# Designing a minibinder for CheD

The target is the probable chemoreceptor glutamine deamidase CheD from Dehalobacter.

Target sequence: MSKMIVVGMADYKVGRAPDKLMTAGLGSCIGICVYDPSTQIGGMAHIMLPSSLESLQGNPAKYADTCLAMMLEEMLKLGVMRSRLKAKMAGGSQMFSFGNKAPLLKIGERNAQAVEQELKKVGVPLLVYDVGGSFGRTITFDIQSGDLHVRTINHGEKVI

Starting binder: MSRYERIARVILEEKRRILRESGERDHEVIKAALRRALREEGLYDEDDHELQILIDYVAELVQ

Predicted structure:
């Protein structure tokens, strides 16, 4: 009956309740979940880098700004109500240590900031997030409930 | 020093060297230079997704 829709790196998928969306391998990457409770349509994006910098290098789905834009456009075509969209995110770990020498190379932090900024630009509230740390995450988004399950490799699961 | 700390040092040194050089900063040329620097230290792994993300991002920043 329900199915698990798997979202790979630099990709996004859109689904409907009672389906679930999942992505694994969130180190410095961010999993962005956007959903409309009224239509029960939801999307998940797995972005790798904070901004396309207008010079798109390969797949536009790898960037926070362009991937979110593409996913939202698809959701709107499916009939979501823009004013009812809500978001959650997880990931953004710091995998490499640069000390204080290269703050711009804190990719996980930059990704989380970029996603938050892009959501603000499009007027979609970010309800909750689980970002940072130095560990990998796997997430599952339940479109029906709006729950985001966050599992770390060495620790249990939490729901946000 | 962990592997990721060693990678960070190599990347920072190579980034600094690239920035001192004048001329073209093509994205793929920068990535090749970063990969070469890592290979010389025995640190490059094409299957390390976090390393590939780091290389890609550094190339975008210096381009």

Every structure and binding outcome here is computed, not measured.

## Trial 1

Binder Tyr4, in helix 1, packs against target Met95 and Phe96, while Asp56, in helix 3, forms a salt bridge with target Lys62. With Tyr4→Asp and Asp56→Glu, is predicted binding better, worse or the same?

Result: Much better, and this becomes the baseline. Asp4 contacts the target's Phe96–Phe98 loop and hydrogen-bonds to its Ser97 backbone. Glu56 keeps the salt bridge and adds packing against Lys62. Either mutation could explain the gain.

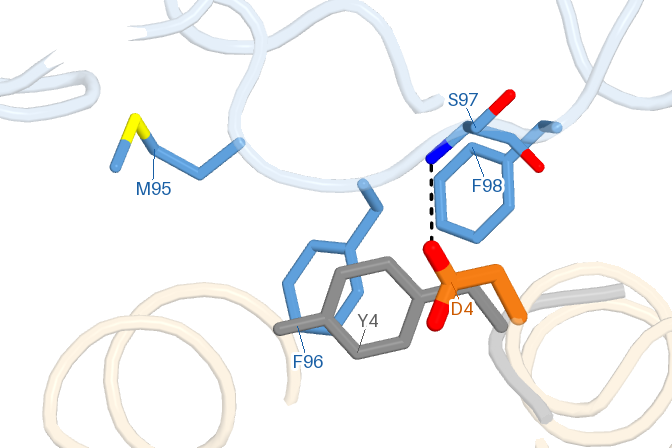
Tyr4→Asp beside target Met95 to Phe98, with the old binder laid onto the new pose (old side chain gray, new orange, target blue). Throughout, dashed lines are the polar contacts of just the one model drawn; some don't hold up in repeat predictions, and the text doesn't count them.

## Trial 2

Binder Ala8 touches target Phe98, and Ile53 touches target Ile107. After Ala8→Met and Ile53→Leu, is the binder expected to attach better than the baseline?

Result: No, less well. Met8 adds target Lys101 and Ala102, and Leu53 adds target Met48 and Leu49, so the contacts leave the decline unexplained.

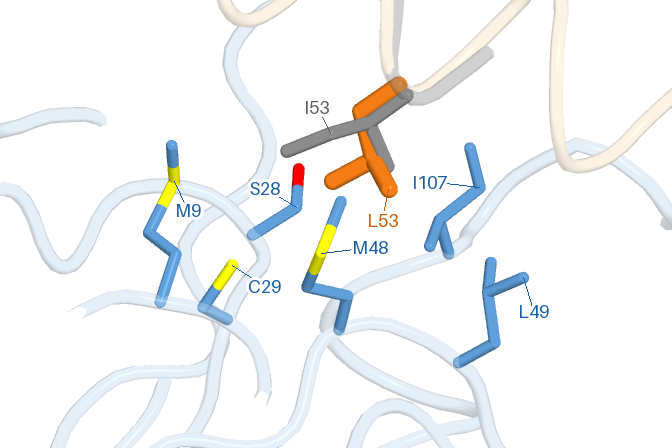
Ile53→Leu with target Met48, Leu49 and Ile107.

## Trial 3

Binder Leu12 rests on target Leu105, and His27, in helix 2, on target Gln57. Do Leu12→Phe and His27→Phe help or hurt predicted binding?

Result: They hurt. Both rings keep those partners, but binder Glu60 loses a salt bridge to target Lys62, which may contribute.

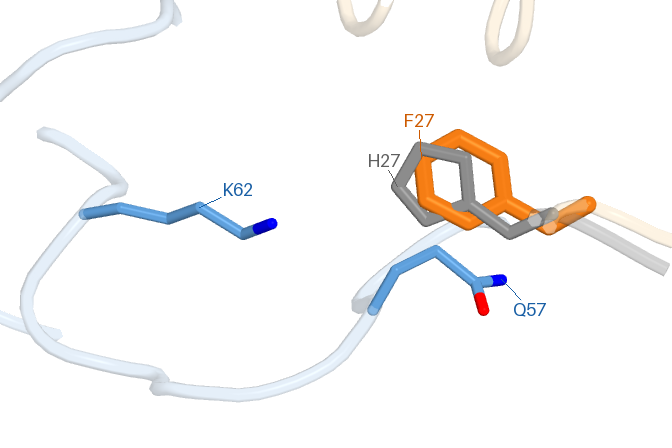
His27→Phe with target Gln57 and Lys62.

## Trial 4

Binder Glu5 touches target Phe98 and Lys101; Leu54 sits among target Phe96, Phe98, Leu105 and Ile107. How do Glu5→Thr and Leu54→Ala compare with the baseline?

Result: Predicted binding is far worse. Thr5 hydrogen-bonds to the target's Phe98 backbone, but Ala54 only grazes the hydrophobic cluster, probably leaving it underfilled.

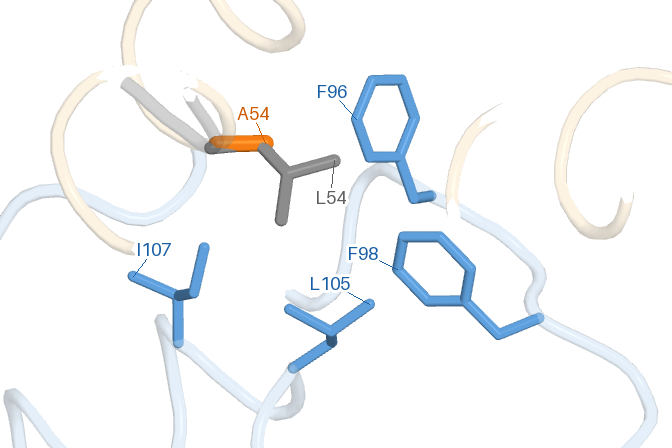
Leu54→Ala with target Phe96, Phe98, Leu105 and Ile107.

## Trial 5

Binder Ile11 brushes target Leu105, Leu54 occupies the hydrophobic cluster, and Glu60 bonds with target Lys62 and Tyr63. Do Ile11→Gly, Leu54→Phe and Glu60→Tyr improve the modelled attachment?

Result: Yes, and all three enter the baseline. Gly11 has no lasting contact, and Phe54 packs against target Phe98 and Leu105. Tyr60 lies against target Leu49, Pro50, Ser51 and Tyr63 and hydrogen-bonds to the Ser51 backbone. That broader surface may outweigh the lost salt bridge, though no mutation is isolated.

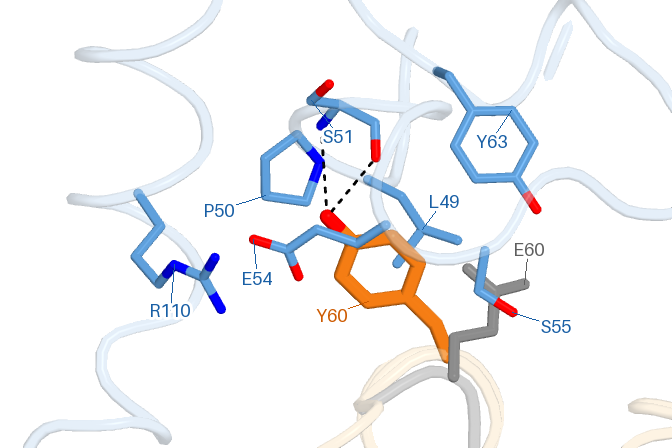
Glu60→Tyr with target Leu49, Pro50, Ser51 and Tyr63.

## Trial 6

Binder Asp26, in a loop, skims target Gln57, and Tyr60 covers the patch around target Pro50. Do Asp26→Leu and Tyr60→Glu help or hurt?

Result: They hurt greatly, and the prediction yields no reliable pose. Losing the ring may matter, but earlier baselines tolerated Glu60, so Leu26 or the changed surroundings could share responsibility.

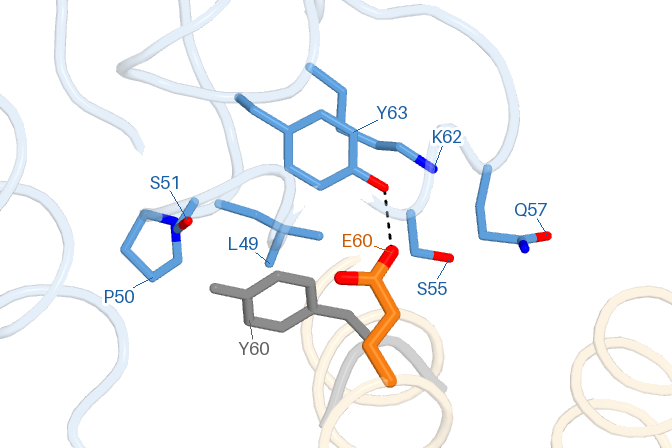
Tyr60→Glu with target Leu49, Pro50, Ser51 and Tyr63.

## Trial 7

Binder Ala8 touches target Phe98, His27 hydrogen-bonds with target Ser55 and Gln57, and Val62 touches target Glu54. Are Ala8→Glu, His27→Gln and Val62→Ala better, worse or the same?

Result: Worse, by prediction. Gln27 keeps both hydrogen bonds, while Glu8 and Ala62 add others. However, binder Asp4 loses target Phe98 and binder Phe54 loses target Leu105, so the new bonds may come at the expense of packing.

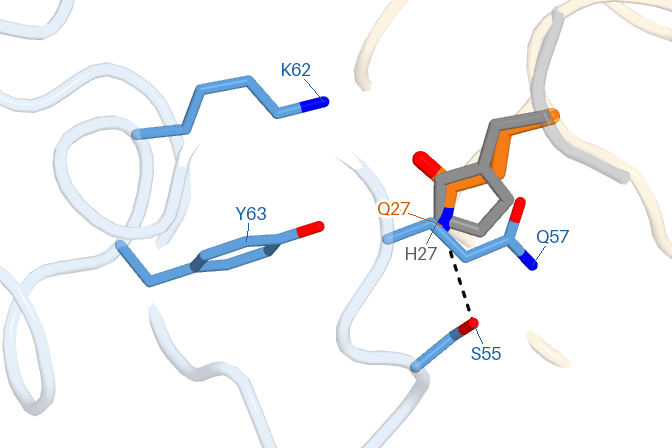
His27→Gln with target Ser55 and Gln57.

## Trial 8

Binder Asp4 hydrogen-bonds to the target's Ser97 backbone, and Glu56 pairs with target Lys62. Should the binder attach better after Asp4→Phe and Glu56→Gln?

Result: No, predicted attachment is much poorer. Phe4 touches target Phe96 and Phe98 but loses the hydrogen bond, while neutral Gln56 trades the salt bridge for a hydrogen bond. Both losses plausibly count.

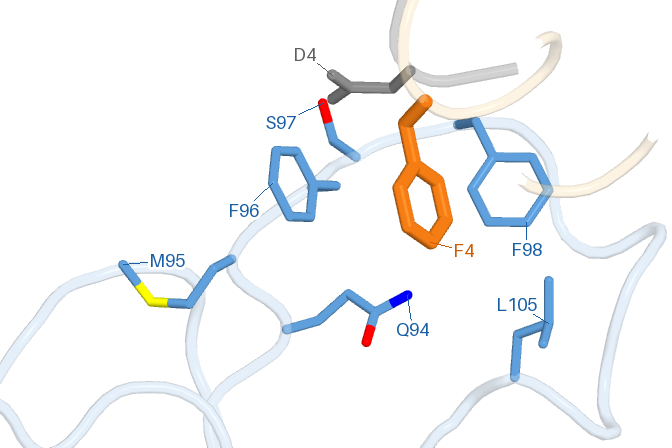
Asp4→Phe with target Phe96, Ser97 and Phe98.

## Trial 9

Binder Ala8 and His27 meet target Phe98 and Ser55/Gln57, respectively. Binder Tyr57 packs among target Leu49, Pro50, Leu105 and Ile107, hydrogen-bonding to Arg110 and the Leu104 backbone. Do Ala8→Glu, His27→Leu and Tyr57→His help or hurt?

Result: They hurt predicted binding badly. Glu8 gains a hydrogen bond to target Gly99, but Leu27 loses target Ser55. His57 bonds to the target's Met48 backbone and retains only Leu49 and Ile107, probably being too short to span the site.

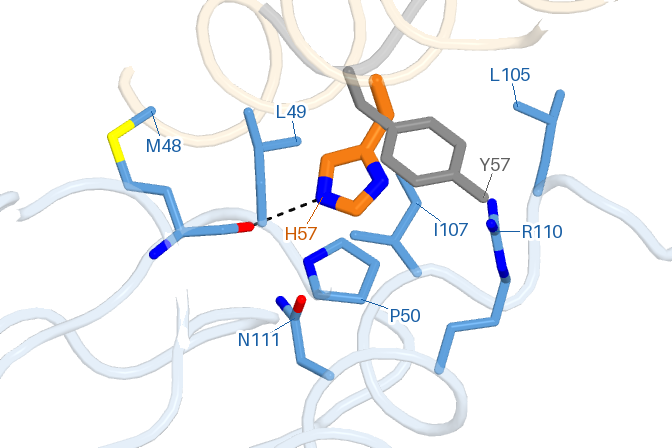
Tyr57→His with target Met48, Leu49, Ile107 and Arg110.

## Trial 10

Binder Arg25 makes a backbone hydrogen bond with target Gln57. Glu50 packs against target Gly27, Met95 and Phe96 and hydrogen-bonds to target Ser28 at both side chain and backbone. Where do Arg25→Tyr and Glu50→Leu stand against the baseline?

Result: Far worse, with no dependable predicted complex. Leucine's side chain cannot accept hydrogen bonds, a likely cause, although Tyr25 may contribute.

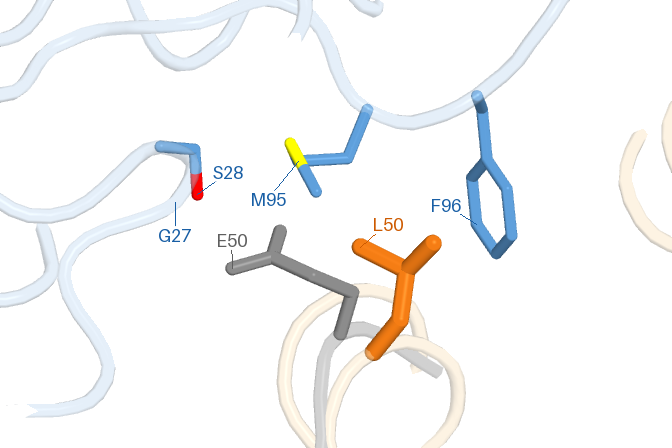
Glu50→Leu with target Gly27, Ser28, Met95 and Phe96.

## Trial 11

Binder Glu5 and Phe54 both touch target Phe98, and Phe54 also meets target Leu105. Is attachment expected to improve with Glu5→Pro and Phe54→Gly?

Result: No, it falls sharply, and the placement is uncertain. Glycine removes the hydrophobic side chain, and both new residues can destabilize helices.

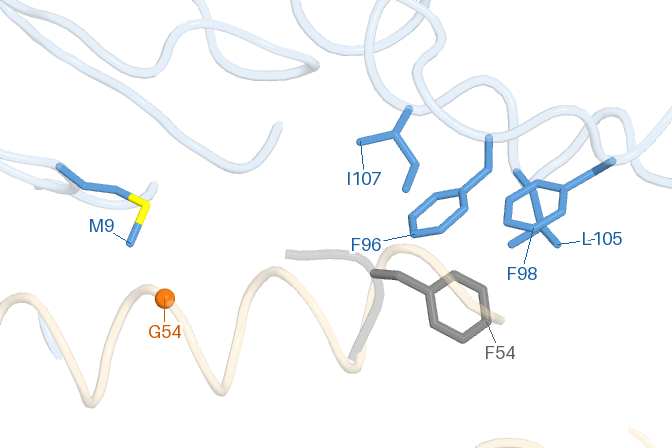
Phe54→Gly, laid onto the earlier design's pose, with target Phe96, Phe98, Leu105 and Ile107.

## Trial 12

Binder His27 hydrogen-bonds to target Ser55, and Glu50 to target Ser28. Do His27→Phe and Glu50→Thr help or hurt?

Result: They hurt considerably in the prediction. Phe27 keeps only target Gln57, and Thr50 only target Phe96. Threonine is polar but apparently too short to reach Ser28.

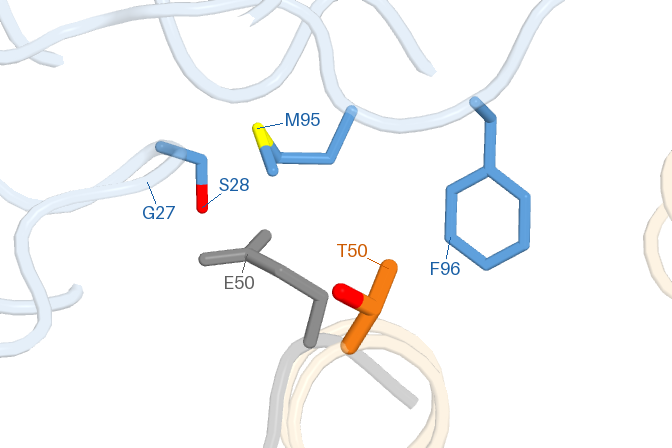
Glu50→Thr with target Gly27, Ser28, Met95 and Phe96.

## Trial 13

Binder Asp4, Glu50 and Tyr60 hydrogen-bond to the target's backbone at Ser97, Ser28 and Ser51, respectively. Are Asp4→His, Glu50→Trp and Tyr60→Lys better, worse or the same?

Result: Much worse, with no trustworthy modelled arrangement. Three likely anchors change together, so their effects cannot be separated.

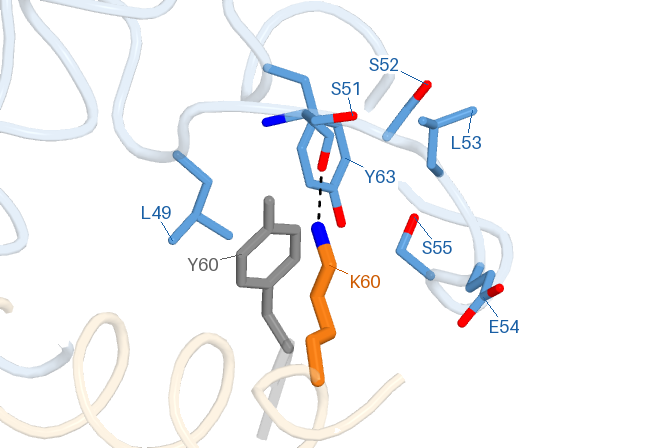
Tyr60→Lys with target Leu49, Ser51 and Tyr63.

## Trial 14

Binder Glu5 touches target Phe98, and Leu61, just beyond helix 3, grazes target Leu105 and Arg110. Does the binder attach better with Glu5→Leu and Leu61→Trp?

Result: No, it is predicted to attach far less well. Leu5 adds target Lys101, and Trp61 reaches target Pro50, Ser51 and Leu53. Yet binder Ile53 loses target Met9 and Cys29, and binder Arg25 loses target Gln57, suggesting that the added bulk shifts the binder.

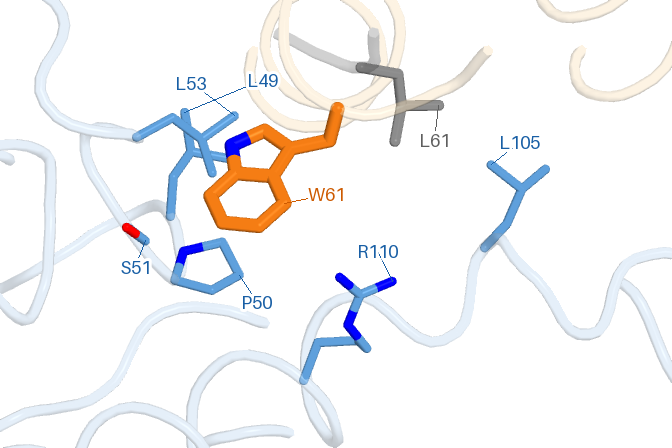
Leu61→Trp with target Pro50, Ser51 and Leu53.

## Trial 15

Binder Glu5 rests on target Phe98, while Tyr57 reaches from target Leu49 to Arg110. Do Glu5→Asp and Tyr57→Asp help or hurt?

Result: They hurt predicted binding severely. Asp5 scarcely reaches Phe98. Asp57 forms a salt bridge with Arg110 but loses target Pro50, Leu104 and Leu105. Charge seems a poor substitute for a ring in this largely hydrophobic site.

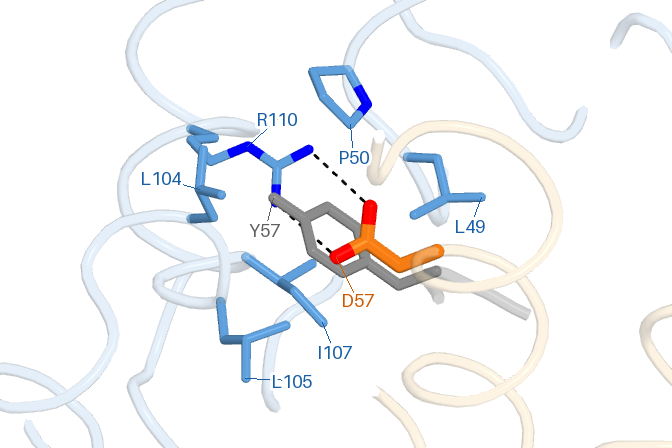
Tyr57→Asp with target Leu49, Pro50, Leu105 and Arg110.

## Trial 16

Binder Asp4 and Glu5 both touch target Phe98, with Asp4 also bonded to target Ser97. Are Asp4→Trp and Glu5→Tyr better, worse or the same?

Result: Far worse, as computed. Trp4 retains only target Phe96, and Tyr5 makes just glancing contacts. This loop seems to prefer a small hydrogen-bond acceptor at binder position 4 to another ring.

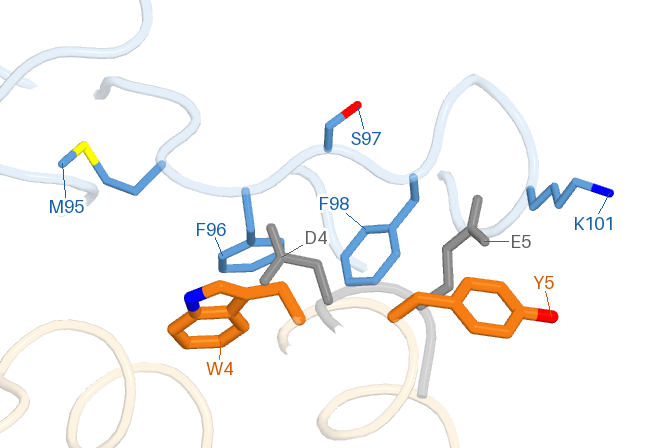
Asp4→Trp and Glu5→Tyr with target Phe96, Ser97, Phe98 and Lys101.

## What the target wants

The best design comes from trial 5 and carries Tyr4→Asp, Ile11→Gly, Leu54→Phe, Asp56→Glu and Glu60→Tyr. It has a confidently modelled interface and is predicted to bind far better than the starting binder.

Final binder: MSRDERIARVGLEEKRRILRESGERDHEVIKAALRRALREEGLYDEDDHELQIFIEYVAYLVQ

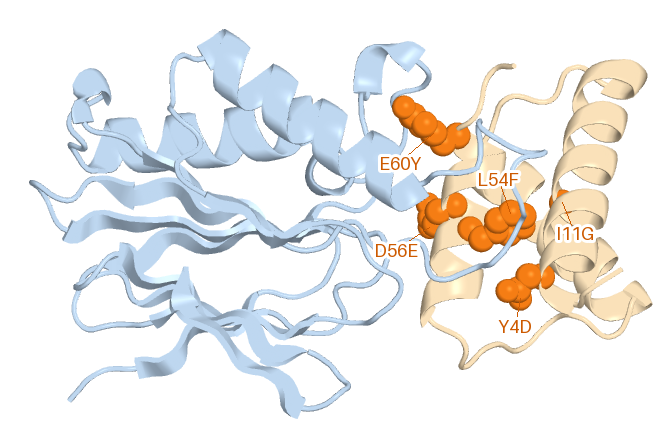
The final complex, with the target pale blue, the binder pale orange and the changed side chains as orange spheres.

Because mutations always come in groups, individual preferences are inferences. Along binder helix 3, the predictions favor Glu50 for hydrogen bonds to target Ser28, a large hydrophobic residue at 54 against target Phe98 and Leu105, and an acid at 56 for target Lys62. They also favor tyrosines at 57 and 60, which combine broad packing with hydrogen bonds. Elsewhere on the binder, they favor Asp4 against the target's Ser97 backbone and His27 beside target Ser55 and Gln57.

They disfavor shrinking binder positions 54 or 57, replacing Glu50, placing rings at 4, and adding bulk at 8 or 61. Extra contacts alone do not ensure better predicted binding, especially when existing ones are lost.